The target is alkylmercury lyase from an unclassified Pseudogymnoascus, possibly just one domain of it: MASPKTIQIQLLYIHDCPLVEAVRAALAASLAGTHVPVTVTETMCDCSSPTLLVNGSDVTGRLRMSTTELSCRLDLPTKEQISAAIRGLDSTSRQH

The starting binder is a 71-residue minibinder: PIKVTFELYEDGSLTIKASDPEALRIARAFAEALRKGGEFKPPEDVSLDSEEWKRHLEKYEEARRYLRQRS

Computed backbone of the complex, before any changes:
Amino acid sequence: MASPKTIQIQLLYIHDCPLVEAVRAALAASLAGTHVPVTVTETMCDCSSPTLLVNGSDVTGRLRMSTTELSCRLDLPTKEQISAAIRGLDSTSRQH
Amino acid sequence: PIKVTFELYEDGSLTIKASDPEALRIARAFAEALRKGGEFKPPEDVSLDSEEWKRHLEKYEEARRYLRQRS
């Protein structure tokens, strides 16, 4: 709680997800353009894959459709969505 | 058994659902093909009934057209 500037990023994906590399690339590109400290955690699980959470919120603005179904999401977070989520949280965290 | 389902949402997103782990391999192949904008070719080690396969291909082509129009 003392350092709300560190943003928690979680990447959830199924085994051998062919789409997770695209999300990793978009995330890396977004992080290359920011100096905000982040922590990235990857979790392999049976889920709607891939899902990228920034401080617990789905970057795309969509909730996972079903946590009990195996699926491949083609609504991948873009670099712009990731950057906007980080900027929005950074601005919010920076207010007194 | 049901293999894969293409779900198109009002916000323009697409999800490919699988009924079981074997179907998930097929769903991953579809997702990869749609991501690359190419033609889908089934994995050689997957055998699908001709009619069920035709339905999957029709849904794939619908999804491909939809994504190309939206992008």
């Amino acid at each position: 709680m003392a350092s709300p500037k560190t943003i928690q990023i979680q990447l959830l994906y199924i085994h051998d997800c062919p789409l997770v590399e695209a999300v990793r690339a978009a995330l890396a590109a977004s992080l290359a353009g920011t100096h905000v400290p982040v922590t990235v955690t990857e979790t392999m699980c049976d889920c709607s894959s891939p899902t990228l959470l920034v401080n617990g919120s789905d970057v795309t603005g969509r909730l996972r459709m079903s946590t009990t179904e195996l699926s491949c999401r083609l609504d991948l977070p873009t670099k712009e969505q990731i950057s906007a989520a980080i900027r929005g949280l950074d601005s919010t965290s920076r207010q007194h | 058994p049901i293999k894969v389902t293409f779900e198109l949402y009002e916000d323009g997103s697409l999800t490919i659902k699988a009924s079981d782990p074997e179907a998930l391999r097929i769903a991953r192949a579809f997702a990869e093909a749609l991501r690359k904008g190419g033609e889908f070719k089934p994995p050689e080690d997957v055998s699908l009934d001709s009619e069920e396969w035709k339905r999957h291909l029709e849904k794939y082509e619908e999804a491909r057209r939809y994504l190309r129009q939206r992008s």

The site centres on a short target strand, S71 to R73, and its flanking loops. The binder lays its second strand alongside, making backbone hydrogen bonds to target L70, C72 and L74, while its first helix covers target I14, P18 and L19. Target R62, E69 and D75 offer charged partners.

All structures and binding effects here are computed, and only experiments could confirm them. Each mutant is built on and compared with the reference, the best design so far.

What do D11E and R28I do together? Binder D11 forms a salt bridge with target R62. Binder R28 rests against target I14, D16 and P18 and hydrogen bonds to the H15 backbone.

Prediction: a loss, with no reliable placement on the target. Isoleucine cannot make that hydrogen bond, a possible cause, though the two edits are not separated.

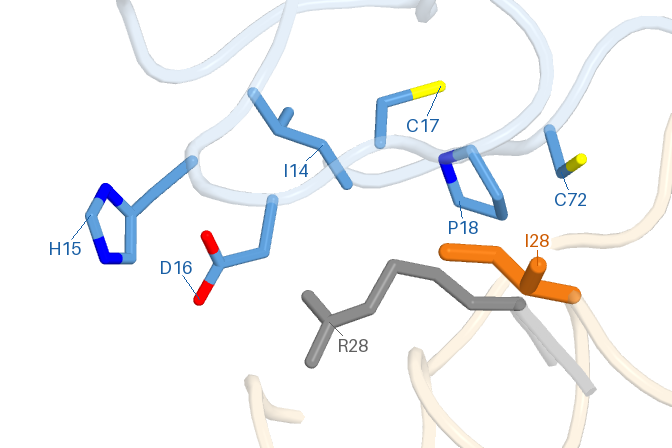
R28I near target I14, H15, D16 and P18, with the old side chain gray, the new one orange and target residues blue. Here and below, any dashes link polar atoms that lie close in one sampled model; some don't hold up in repeat predictions, and the text doesn't count them.

How does I16M fare? Binder I16, in the second strand, pairs its backbone with target C72 and leans on L74.

Prediction: binding is expected to weaken, and the binder finds no settled position. Flexible methionine may brace the strand less well than beta-branched isoleucine.

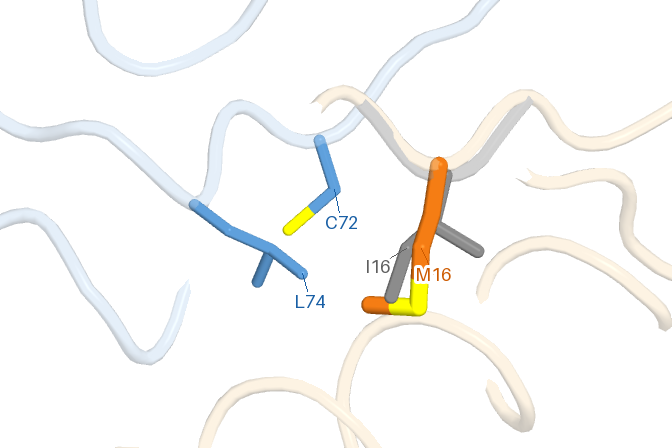
I16M beside target C72 and L74.

What about I16L, with E52V and R55E? The first edit replaces the same neighbour of target L74; binder E52 and R55, in the second helix, have no lasting target contact.

Prediction: the modelled interface deteriorates and the docking is uncertain. Leucine also lacks the beta branch, though the helix edits could contribute.

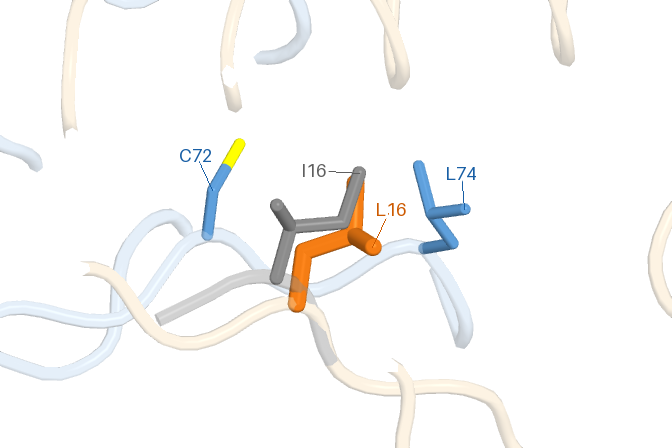
I16L beside target C72 and L74.

What happens with L24W, A31Q and R35T in the first helix? Binder L24 touches target I14 and L70, A31 touches target L19 and C72, and R35 touches target L19 and L76.

Prediction: the trio is expected to hurt, leaving no dependable complex. Tryptophan and glutamine may crowd the hydrophobic patch, while threonine may fall short of it.

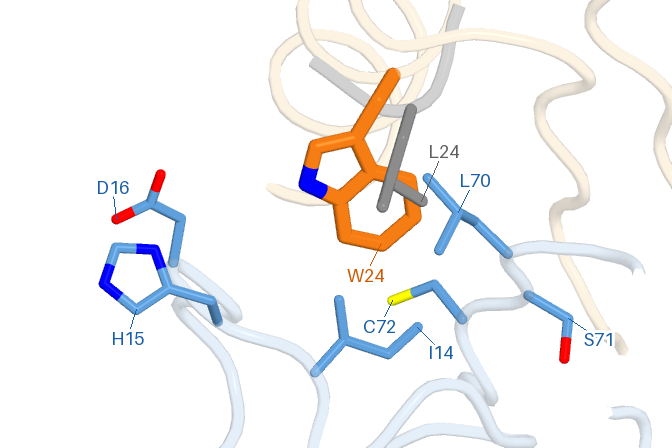
L24W near target I14, L70 and C72.

How do L14I, I16S and R28I combine? Binder L14 and I16 both pair with the target backbone and press on its L74, while R28 bonds to target H15.

Prediction: reduced affinity is expected, and no clear binding mode emerges. Serine gives up both beta branching and hydrophobic bulk, but any of these edits could be responsible.

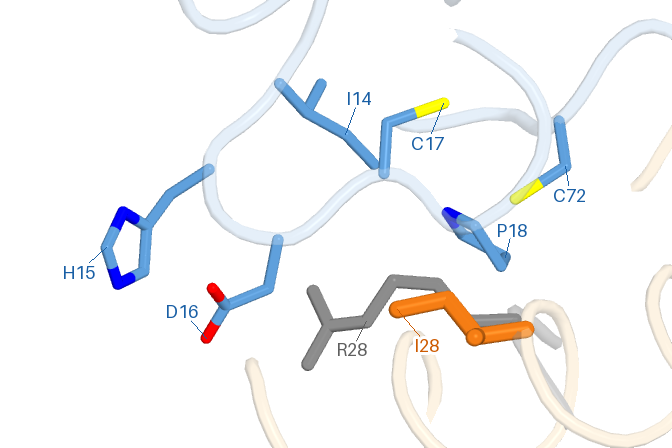
R28I, laid onto the reference pose, near target I14, H15, D16 and P18.

What follows from S13T, A31V and L34F? Binder S13 lies against target R62 and D75, A31 against target L19 and C72, and L34 against target L74.

Prediction: a loss, without a trustworthy arrangement of the chains. Each side chain grows, perhaps beyond the room available.

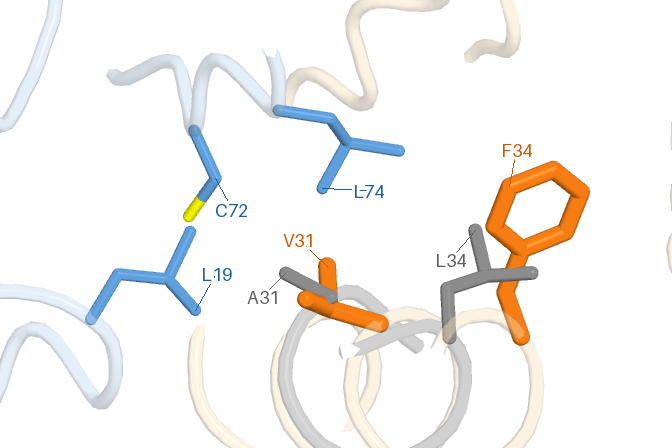
A31V and L34F near target L19, C72 and L74.

What is the effect of D20W, L24Q and E32L? Binder D20, in the loop before the first helix, grazes target L70. L24 meets target I14 and L70, and E32 meets target P18.

Prediction: the mutant is expected to bind more weakly, and its placement is unresolved. Polar glutamine between hydrophobic partners is one suspect, and bulky tryptophan another.

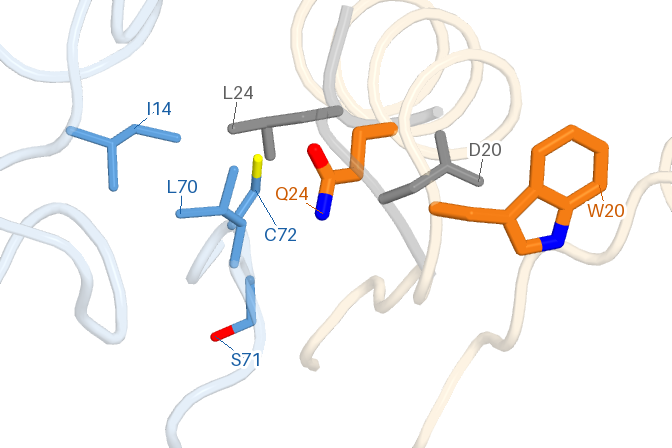
L24Q and D20W near target I14, L70 and C72.

How does the pair Y9F and A31Q do? Binder Y9, in the first strand, contacts target M65, and A31 sits against target L19 and C72.

Prediction: the modelled interface deteriorates, with no convincing docking. Every mutant enlarging A31 has lost, which suggests a tight space, although that edit is never made alone.

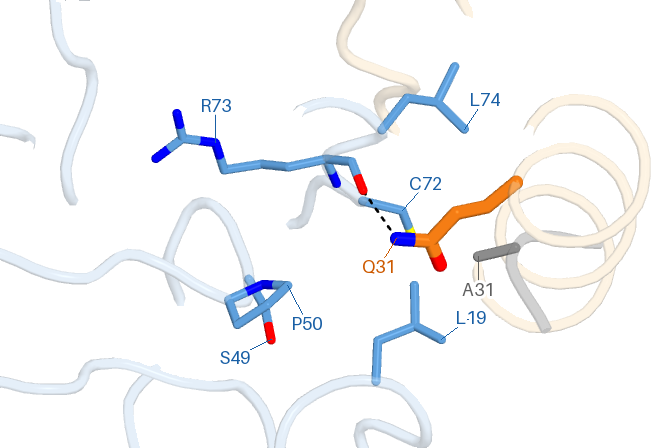
A31Q near target L19, C72 and L74.

What does A27L do? Binder A27, in the first helix, only brushes target C72.

Prediction: it is expected to hurt, and the complex is poorly defined. Leucine may wedge the helix away from the target strand.

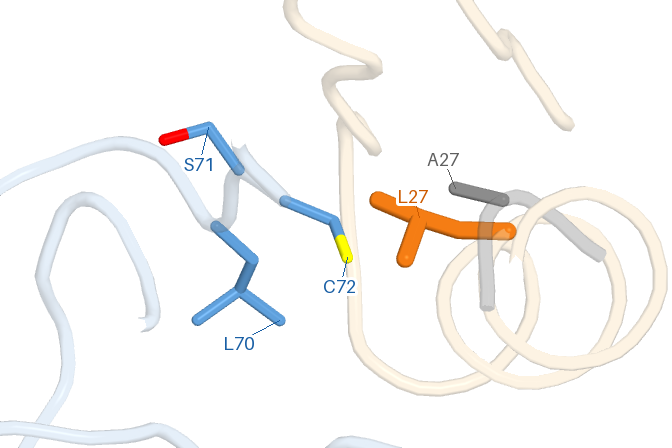
A27L near target L70, S71 and C72.

And D20N? This loop aspartate of the binder makes just a glancing contact with target L70.

Prediction: a large gain, and this mutant becomes the reference. N20 still only grazes L70, but binder T15 now contacts target R73 and binder A18 rests on target L70. Shedding a negative charge near an acidic region may help the strand settle. D20W also shed it, but with far more bulk and other edits. The contacts alone do not explain so large an effect.

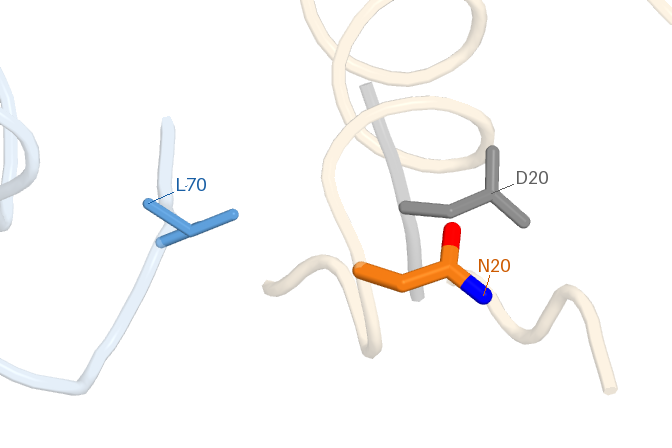
D20N beside target L70.

What comes of D11E, P21K and R28K? Binder D11 pairs with target R62, and P21 starts the first helix against target L70. R28 touches target I14, D16 and P18 and bonds to the H15 backbone.

Prediction: the edits are expected to enhance affinity, and all are carried forward. E11 keeps the salt bridge, and K21 makes a new one with target D46. K28 retains the H15 bond and lies along target I14, P18 and C72, while binder L14 adds a backbone bond to target D75. The new charge pair plausibly helps, but the credit cannot be divided.

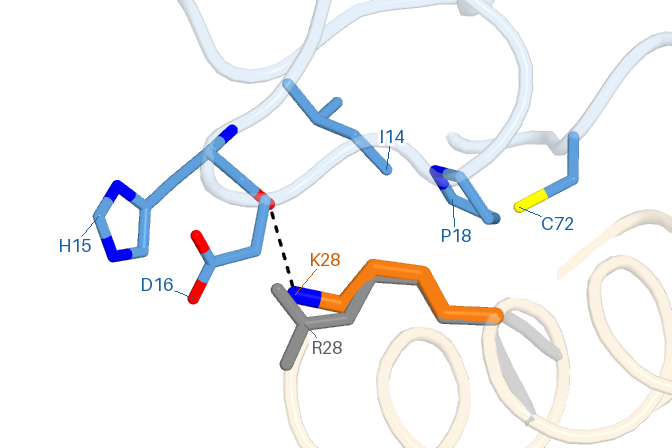
R28K near target I14, H15, P18 and C72.

What about R35Y with K36S? In the current reference, binder R35 touches target L19, while K36 has no persistent partner.

Prediction: the modelled interface improves, making this the new reference. Y35 spreads over target L19, A22 and L76, and S36 stays out of contact. An aromatic ring probably suits this hydrophobic patch better than a charged side chain, though K36S may contribute indirectly.

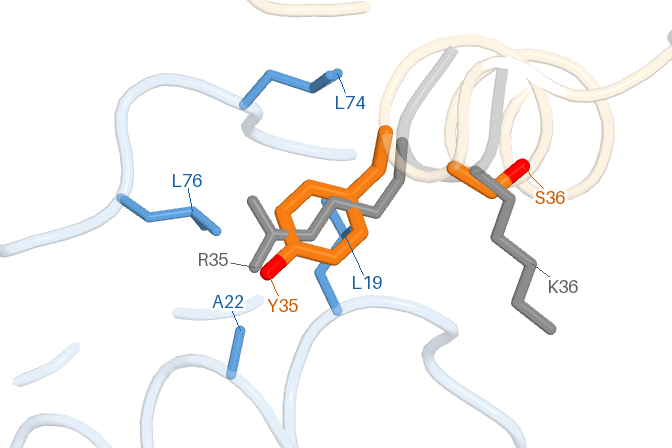
R35Y and K36S near target L19, A22 and L76.

How does A18N fare? Binder A18, in the second strand, hydrogen bonds through its backbone to target L70.

Prediction: a large loss, with no credible bound position. A bigger side chain may not fit where the strand must lie close to the target.

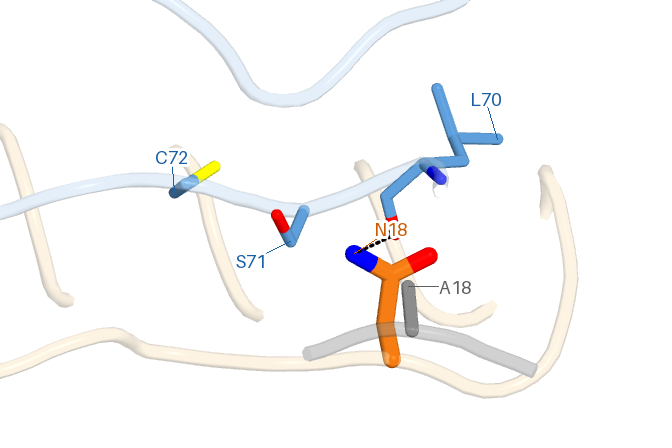
A18N near target L70, S71 and C72.

What does S13H change? Binder S13, at the other end of that strand, now contacts target D75.

Prediction: it is expected to weaken binding. H13 still touches D75, and binder T15 gains a hydrogen bond to target R62. However, binder E11 loses its salt bridge to R62, and binder Y9 loses contact with R62 and D75. The ring seems to disturb its neighbours.

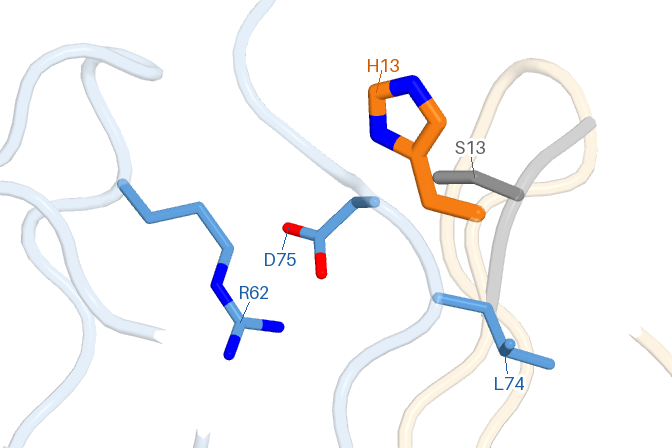
S13H near target R62, L74 and D75.

What happens with K21Y and A27E? Binder K21 holds the salt bridge to target D46, and A27 lightly touches target C72.

Prediction: the modelled interface deteriorates sharply and the binder has no clear seat. Tyrosine cannot form the salt bridge, and glutamate, like leucine earlier, may be too big for position 27. Either could account for the result.

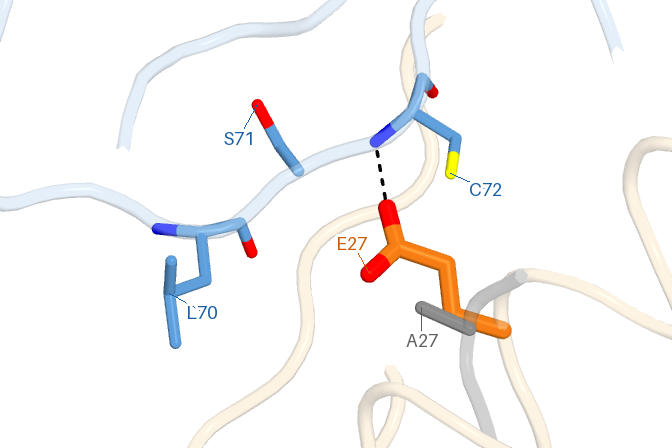
A27E near target L70, S71 and C72.

How do K17P and K28L perform? Binder K17 forms a salt bridge with target E69, and K28 lies on target I14, P18 and C72 while bonding to the H15 backbone.

Prediction: affinity is expected to fall steeply. P17 only skims target L70 and S71. L28 contacts target I14, C17, P18 and C72 but lacks the hydrogen bond. Binder A27 gains contact with target C72, while Y9 loses target D75. The added hydrophobic packing apparently cannot offset the missing polar links, and proline may also distort the strand.

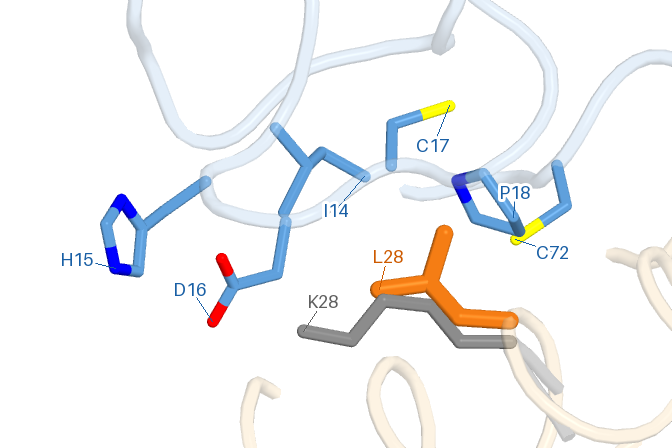
K28L near target I14, H15, C17, P18 and C72.

What is the effect of Y9E? Binder Y9 now rests against target R62 and D75.

Prediction: a loss. E9 finds no stable partner, and the bridge from binder E11 to target R62 disappears, although binder T15 bonds to R62. Binder I16 also loses target L74, and L24 loses target S71. The tyrosine ring may hold R62 in place for its salt bridge.

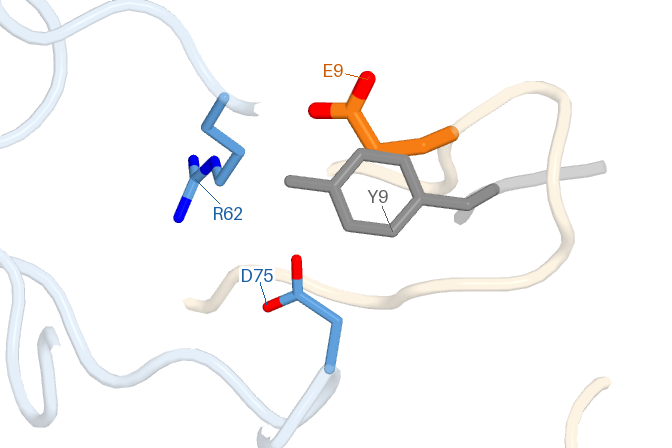
Y9E near target R62 and D75.

What does E11A do? Binder E11, in the loop between the first two strands, pairs with target R62.

Prediction: the edit is expected to reduce affinity. A11 makes no lasting contact, and binder Y9 loses target D75. Binder K17 picks up target S71, and T15 again bonds to R62, which seems a poor substitute for the charge pair.

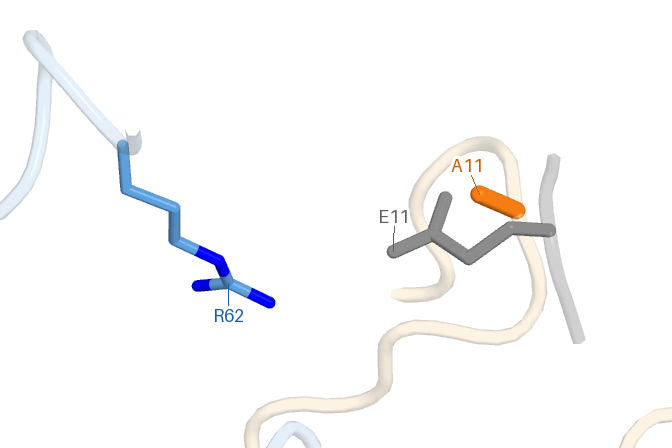
E11A near target R62.

How do A18L and K28E combine? Binder A18 pairs with the backbone of target L70, and K28 donates a hydrogen bond to that of target H15.

Prediction: the pair is expected to hurt badly, and no reliable complex forms. Leucine may crowd position 18, as asparagine seemed to. Glutamate cannot donate the H15 bond and may be repelled by target D16. Their shares are unknown.

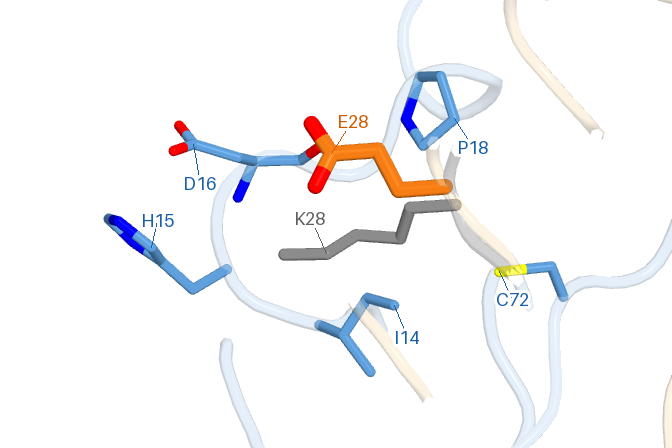
K28E, laid onto the reference pose, near target I14, H15, D16 and P18.

The best design overall carries D11E, D20N, P21K, R28K, R35Y and K36S. It has a confidently modelled interface and a large predicted gain over the start: PIKVTFELYEEGSLTIKASNKEALRIAKAFAEALYSGGEFKPPEDVSLDSEEWKRHLEKYEEARRYLRQRS

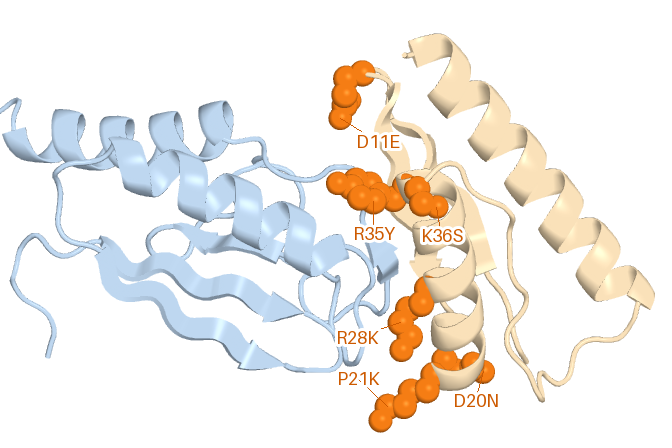
The whole final complex, with the target pale blue, the binder pale orange and the side chains that differ from the start as orange spheres.

The predictions favor a binder strand that pairs with target L70, C72, L74 and D75, using hydrophobic L14, beta-branched I16 and small residues at 13 and 18. In the binder helix, they favor L24 and L34 against the target's hydrophobic surface, alanines at 27 and 31, and tyrosine at 35 over target L19, A22 and L76.

Around this core, the preferred binder has neutral asparagine at 20, lysines at 17 and 21 for target E69 and D46, and a long, positive hydrogen bond donor at 28 for the target H15 backbone. Target R62 is best met by an acid at binder position 11, with Y9 alongside. The predictions argue against extra bulk at 13, 18, 27 or 31, proline in the pairing strand, and removal of the salt bridges or the H15 bond, though several of these lessons rest on edits made in combination.